The target is ribosomal protein S18-alanine N-acetyltransferase from Alteromonas (the sequence may cover only one domain of it), and the binder is a 69-residue minibinder.

Target: MTADTYVLQTVAEQDIRAAYAIHKAAVTNHWSYSTFADCVSQPYTLLVSKSEIQVIGYAIILTVADEATLMDIALVPEMRGHGRGKILLHAVTDHCEKNGASSIWLEVRASNHVAQNLYHSFSFQTVEVRKNYYITGATKEDAVIMQRILKDTK
Starting binder, the first template: EEFEEFDLEFSERFRAVLPKLPPAVQFIVERLYERYVKSGDGSEELEELLENLEEKYFNADRYPFVHLI

Predicted starting complex, target first:
């Protein structure tokens, strides 16, 4: 099943709407559709993960000069934990390398150990912790900022 | 001296926009700013980026980026 999964960069409306549905279901304070859809244009890139013709996940990358940020990465719930996250993350890193990025940055909740472990396995390293960045009602949580170096900075 | 002075308008925009950005984005924006200070390159790119990011994030609650894999 994971062998049938592939990733592509897209600007097709059908793919954007399917990715938006995943985003909307995953986040309570989600972006509007128009704000999400703007991420198919520079300086952003939208990648979608597909099984056959069905969009099962997406990633949003911001690229500025030689620095990339992985802003969002999500799969539909039934596809999580089955290796498809690695396929999507691999496509993210390949995209960034192909486009000449020196490194990829991301931020993740300190409590999200599943994502952090996956990022570590892809050679991301923690470089900073922003205290009390995520606020949910009265609850605060640190943001862990990670970096993967893709090539020597010159 | 060399590259110590920035356009005052740019510096004010930088300080106003930076706190509204996601932390990872703040970090790369700060690194680009430091690079500009040292070499003078990239000021227009950085300014255009800050304007784009302000428009996207200015009126939003803090958007927790999704990591569901």
């Amino acid at each position: 099943m994971t062998a049938d999964t592939y990733v592509l960069q897209t600007v097709a409306e059908q793919d954007i709407r399917a990715a938006y549905a995943i985003h909307k279901a995953a986040v309570t304070n989600h972006w509007s559709y128009s704000t999400f859809a703007d991420c198919v244009s520079q300086p952003y890139t939208l990648l979608v993960s597909k099984s056959e013709i069905q969009v099962i996940g997406y990633a949003i990358i911001l690229t500025v000069a030689d620095e990339a940020t992985l802003m969002d990465i999500a799969l539909v719930p039934e596809m999580r934990g089955h290796g498809r996250g690695k396929i999507l993350l691999h496509a993210v890193t390949d995209h960034c390398e192909k486009n000449g990025a020196s490194s990829i940055w991301l931020e993740v909740r300190a409590s999200n150990h599943v994502a952090q472990n996956l990022y570590h396995s892809f050679s991301f390293q923690t470089v900073e912790v922003r205290k009390n960045y995520y606020i949910t009602g009265a609850t605060k949580e640190d943001a862990v900022i990670m970096q993967r170096i893709l090539k020597d900075t010159k | 001296e060399e590259f110590e002075e920035f356009d005052l308008e740019f510096s004010e925009r930088f300080r106003a926009v930076l706190p509204k950005l996601p932390p990872a984005v703040q970090f790369i924006v700060e690194r680009l700013y430091e690079r500009y200070v040292k070499s003078g390159d990239g000021s227009e790119e950085l300014e255009e980026l800050l304007e784009n990011l302000e428009e996207k994030y200015f009126n939003a609650d803090r958007y927790p980026f999704v990591h569901l894999i």

Structures and outcomes alike are computed, not measured: a model predicts each interface, and changes in binding are judged from those predictions.

## F65Y/V66P

Both changes fall near the binder's C-terminus. F65, in a loop, packs on the target's M71 and E107. V66 begins a short strand that pairs with the target's I73 through backbone hydrogen bonds, while its side chain packs on A26, V27 and D72.

This mutant is predicted to leave the complex about as stable as before, so the template stays. Y65 now packs on V27 instead, and P66 keeps only its packing on D72. Proline's backbone is poorly suited to strand pairing, which probably explains the lost hydrogen bonds; the contacts don't show what makes up for them.

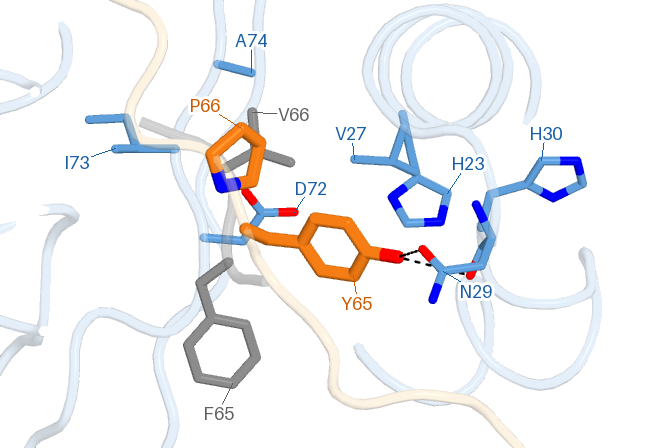
V66P and F65Y in close-up, with the old side chains gray, the new ones orange and target residues including V27, D72 and I73 blue. Throughout, dashed lines are the polar contacts of just the one model drawn; the text counts only contacts that most of the models share.

## R62K/H67K

R62 sits in the loop before the strand, where its backbone hydrogen-bonds to the target's N29. H67, on the strand, packs on V108 and Y119, and its side chain hydrogen-bonds to Y119 and to the backbone of E107.

Stability is predicted to be essentially unchanged, and the template is kept. K62 adds contacts with Y133. K67 gives up V108 and Y119 but forms a salt bridge with E107, a plausible trade of packing for charge.

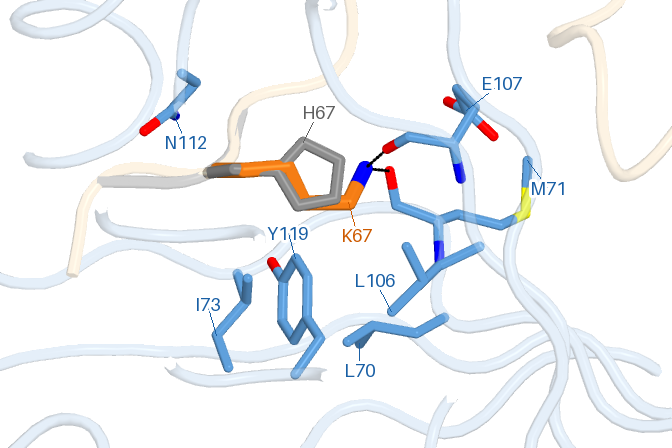
H67K in close-up, with target residues including E107, N112 and Y119.

## R35Q/P64L

R35, on helix 2, forms salt bridges with the target's D66 and E67. P64, in the loop before the strand, lies near N29 with little real contact.

The mutant is predicted neither to stabilize nor to destabilize the complex noticeably, so neither change is carried forward. Q35 has no charge to offer the acids and loses both salt bridges, while L64 gains packing on W31. These may offset each other.

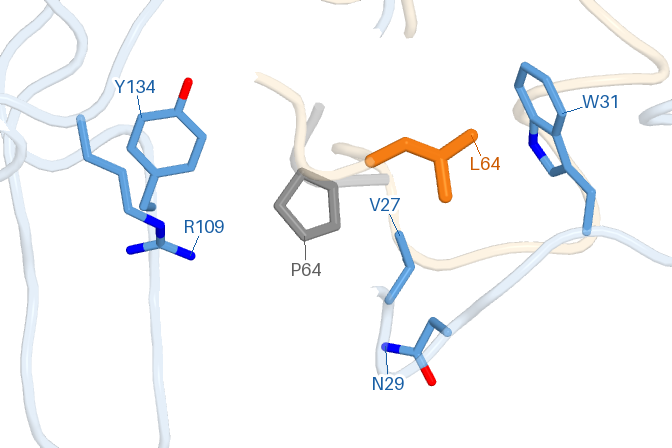
P64L in close-up, with target residues including N29 and W31.

## L49T/R62V

L49, on helix 3, packs on the target's V64. R62 is again the loop residue whose backbone reaches N29.

Predicted stability hardly moves, and the template stands. T49 still packs on V64, but V62 loses the hydrogen bond to N29. Perhaps neither original side chain contributes much here.

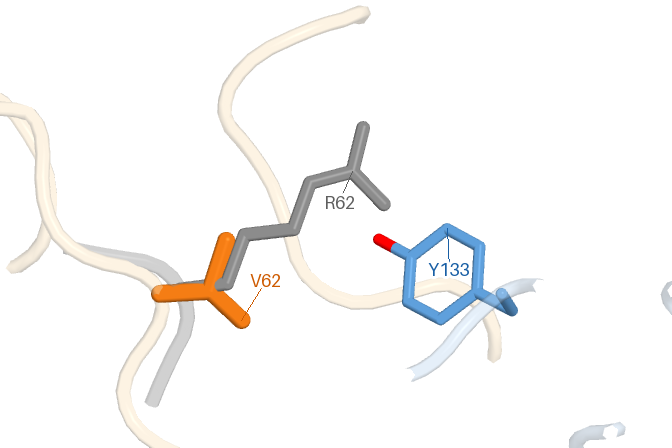
R62V in close-up, with the target's Y133.

## N52R/V66I

N52, on helix 3, hydrogen-bonds to the target's Y44. V66 is the strand residue that packs on A26, V27 and D72 and pairs with I73.

Once more the complex is predicted to be about equally stable, and the template remains. R52 forms a salt bridge with D38 and packs on P43, whereas I66 reproduces every contact of V66. The contacts don't explain why the added salt bridge brings no predicted gain.

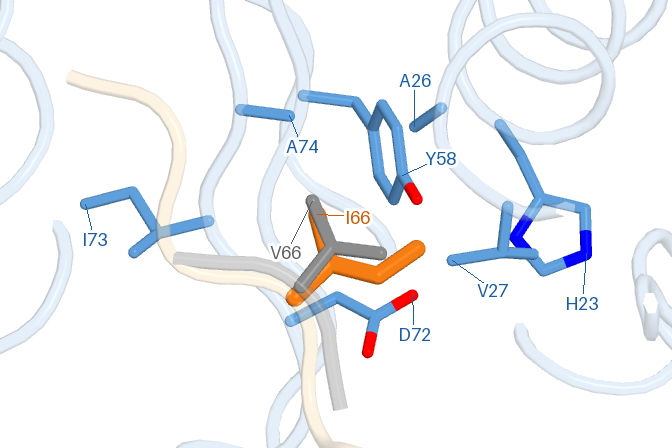
V66I in close-up, with target residues including A26, V27, D72 and I73.

## F27Y/H67N

F27, on helix 2, packs on the target's W105. H67 is the strand residue that contacts E107, V108, N112 and Y119.

This mutant is predicted to stabilize the complex, and both changes pass into the template. Y27 keeps its aromatic packing on W105, adds I145, and hydrogen-bonds to E128. N67 retains all of the histidine's listed contacts. The tyrosine's added polar contact is a likely contributor, but the pair was tested together, so credit can't be divided.

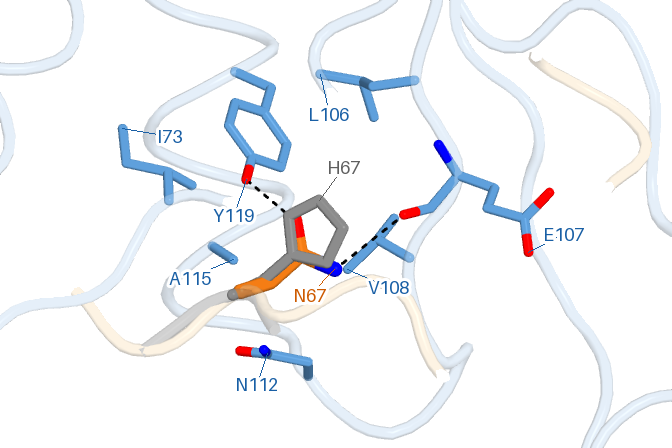
H67N in close-up, with target residues including E107, V108, N112 and Y119.

## A24Q/R31S

A24, on helix 2, packs closely on the target's W105, L106 and E107, and its backbone hydrogen-bonds to T69 and E107. R31, further along the helix, forms a salt bridge with E67.

The mutant is predicted to destabilize the complex severely; the template is unchanged. The model can't place this binder with any confidence, so there are no new contacts to interpret. A larger side chain at 24 and the loss of charge at 31 could each contribute.

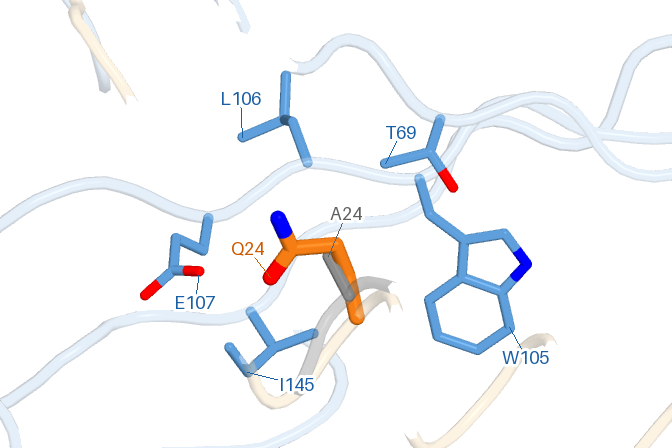
A24Q in close-up, with target residues including T69, W105, L106 and E107.

## K56Y/P64F

K56, on helix 3, packs on the target's W31, T35 and Y44 and forms a salt bridge with D38. P64, in the loop, lies beside V27 with little contact.

Together these changes are predicted to destabilize the complex strongly, and they are dropped. Y56 retains only slight contact with Y44, while F64 packs on H23 and W31. Losing both the packing and the charge pairing at 56 is a likely cause, though F64 may also matter.

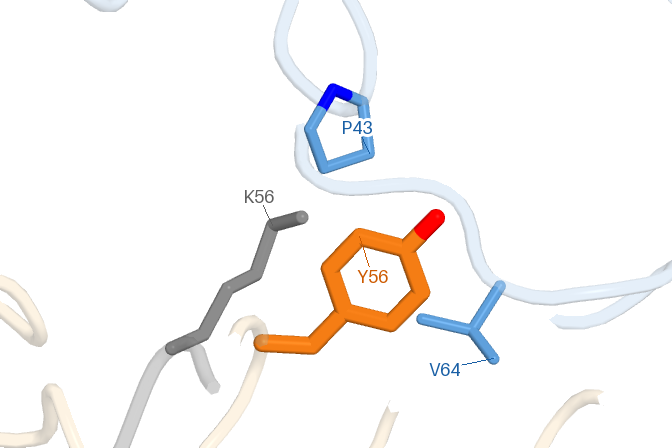
K56Y in close-up, with the old binder laid onto the new pose and the target's P43 and V64 shown.

## A24F/L68Y

A24 is the small helix residue against W105, L106 and E107. L68, on the strand, packs on the target's A26, A74 and R80, and its backbone pairs with I73 and L75.

The prediction is a destabilized complex, so the template holds. F24 packs on more of the surface, including Y133 and I145, but its backbone hydrogen bonds to T69 and E107 give way to one with Y133. Y68 keeps the leucine's contacts. The bulk at 24 may disturb the helix's backbone contacts.

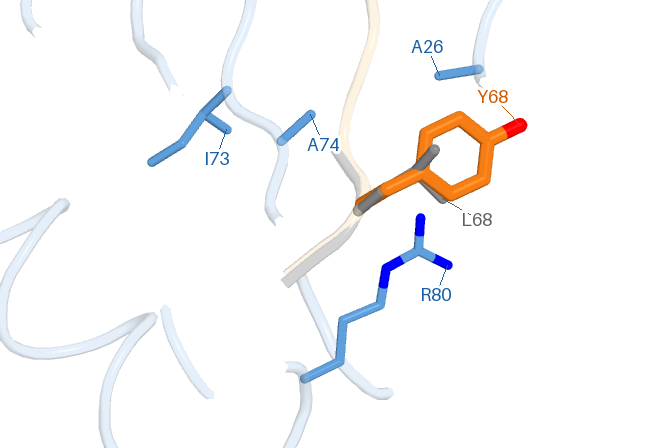
L68Y in close-up, with target residues A26, I73, A74 and R80.

## Y63K/L68S

Y63, in the loop before the strand, packs on the target's H23 and W31 and hydrogen-bonds to D72. L68 is the strand residue that packs on A26, A74 and R80.

This mutant is predicted to stabilize the complex, and both changes join the template. K63 keeps the packing and now forms a salt bridge with D72, a sensible match of opposite charges. S68 gives up A26 and R80 but keeps A74 and the strand pairing. Which change helps more is unresolved.

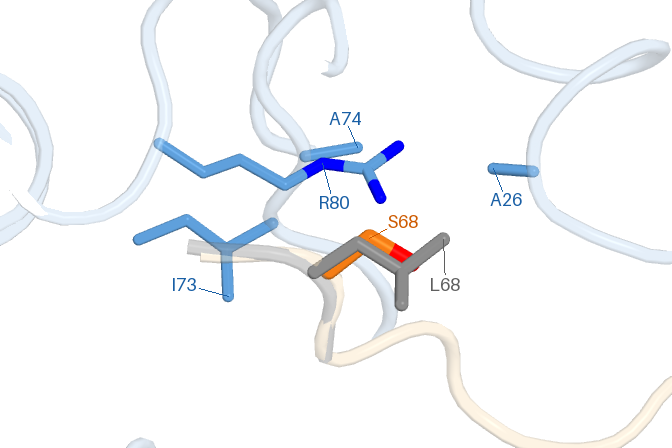
L68S in close-up, with target residues A26, I73, A74 and R80.

## A24G/L32F

A24 still packs on W105, L106 and E107, with backbone hydrogen bonds to T69 and E107. L32, also on helix 2, packs on the target's V64.

The mutant is predicted to destabilize the complex, and the template is kept. G24 retains only the hydrogen bond to E107, while F32 still packs on V64. With no side chain, glycine can't supply alanine's packing, a probable part of the loss.

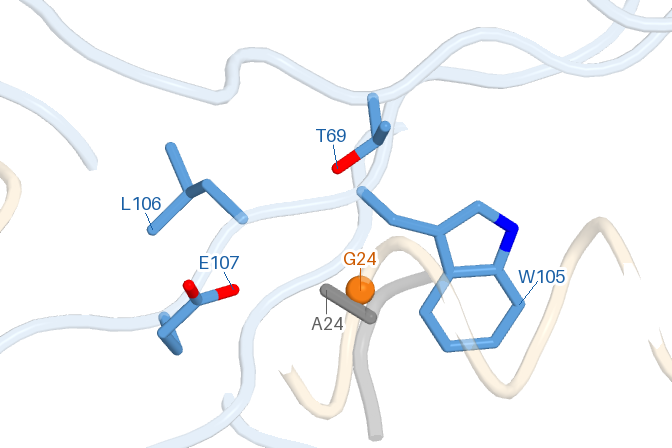
A24G in close-up, with target residues T69, W105, L106 and E107.

## P23Q/R35V

P23, at the start of helix 2, packs on the target's R130, Y133 and I145. R35, near the helix's end, now packs on A65.

The complex is predicted to be greatly destabilized, and neither change is retained. No trustworthy placement emerges from the model, so the contacts can't say which change is responsible.

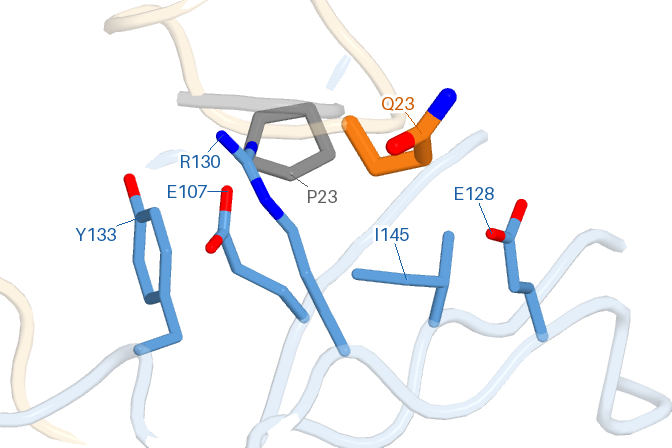
P23Q in close-up, with target residues including R130, Y133 and I145.

## R31L/Y57L

R31 packs on the target's E67 and forms a salt bridge with it. Y57, on helix 3, packs on W31 and M71.

This pair is predicted to destabilize the complex sharply, leaving the template as it was. L31 packs on W105 but can't pair with the charge on E67, and L57 loses W31. Loss of charge at one site and of an aromatic ring at the other may both count.

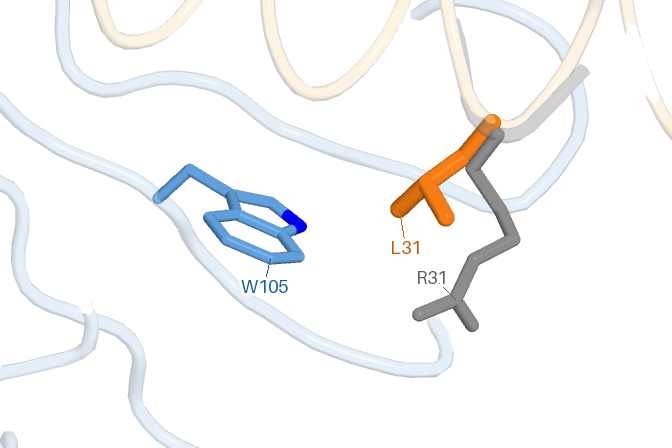
R31L in close-up, with the old binder laid onto the new pose and the target's W105 shown.

## Q26N/N67K

Q26, on helix 2, sits near the target's R130 without firm contact. N67 packs on V108 and Y119, hydrogen-bonds to Y119 and, through its side chain, to the backbone of E107; its own backbone reaches N112.

The mutant is predicted to destabilize the complex badly, so the template persists. N26 changes little, whereas K67 loses V108, N112 and Y119. Unlike the earlier lysine here, it shows no salt bridge with E107, which may explain why the losses go uncompensated.

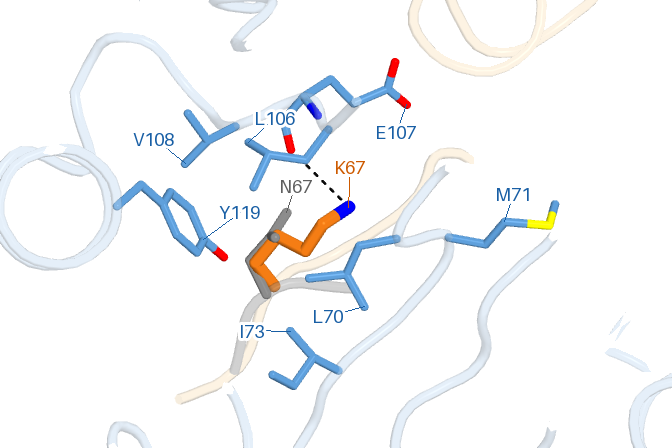
N67K in close-up, with target residues including E107, V108 and Y119.

## P23T/I28P

P23 packs on R130, Y133 and I145. I28, in the middle of helix 2, packs on the target's L62, V64, E67 and W105.

The complex is predicted to be stabilized, and both changes enter the template. T23 hydrogen-bonds to R130, and its backbone to E107 and Y133; this added polar contact is a plausible benefit. P28 loses only L62. Proline usually disfavors a helix interior, and the contacts don't explain its acceptance here.

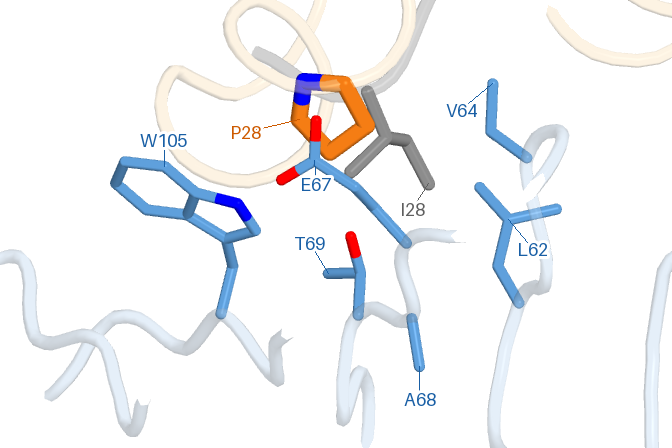
I28P in close-up, with target residues including L62, V64, E67 and W105.

## L32F/K56F

L32 packs on V64. K56 packs on W31, T35 and Y44 and forms a salt bridge with D38.

Predicted stability is about level with the template, which therefore stays. F32 adds packing on A65. F56 loses the salt bridge but keeps the lysine's packing and adds C39. That retained packing may offset the lost charge, as it could not for the poorly placed Y56.

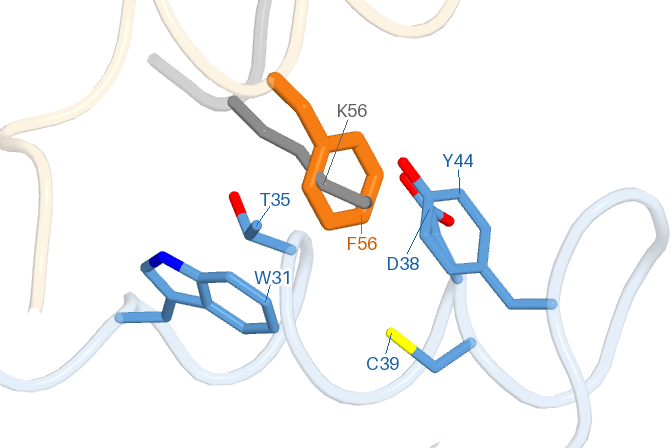
K56F in close-up, with target residues including W31, T35, D38 and Y44.

## The final design

The last template is the overall best, predicted to be far more stable in complex than the start. It carries F27Y/H67N, Y63K/L68S and P23T/I28P.

Final binder: EEFEEFDLEFSERFRAVLPKLPTAVQYPVERLYERYVKSGDGSEELEELLENLEEKYFNADRKPFVNSI

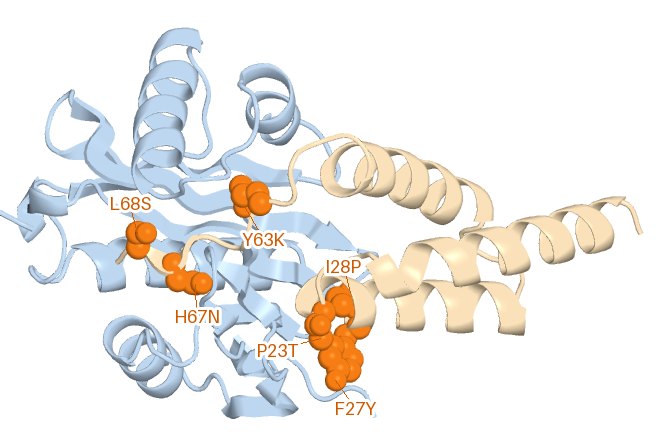
The whole final complex, with the target pale blue, the binder pale orange and the side chains that differ from the start as orange spheres.

## What this target wants from a binder

The predictions favor a helix 2 that lies close to the target's W105 and E107. Position 24 seems to want alanine: glutamine, phenylalanine and glycine all fare worse, though each came with another change. Position 27 suits a tyrosine, aromatic for W105 and polar for E128. Position 31 appears to need a positive charge for E67, since serine and leucine both accompany large losses. At 23, threonine is favored in company with P28, while glutamine appears in a failed pair.

On helix 3, position 56 favors broad packing on W31, T35 and Y44, with lysine adding charge for D38. Y57 is best left aromatic, on the evidence of one paired change.

In the C-terminal segment, a lysine at 63 suits D72, and position 67 favors a compact polar side chain such as asparagine; lysine there is neutral at best. Serine is acceptable at 68, where the backbone pairing persists. Positions 49, 52, 62 and 66 tolerate the changes tried, so they look like poor places to seek large gains.

Above all, the predictions advise against crowding or emptying position 24, removing the charge at 31, or giving up packing at 56.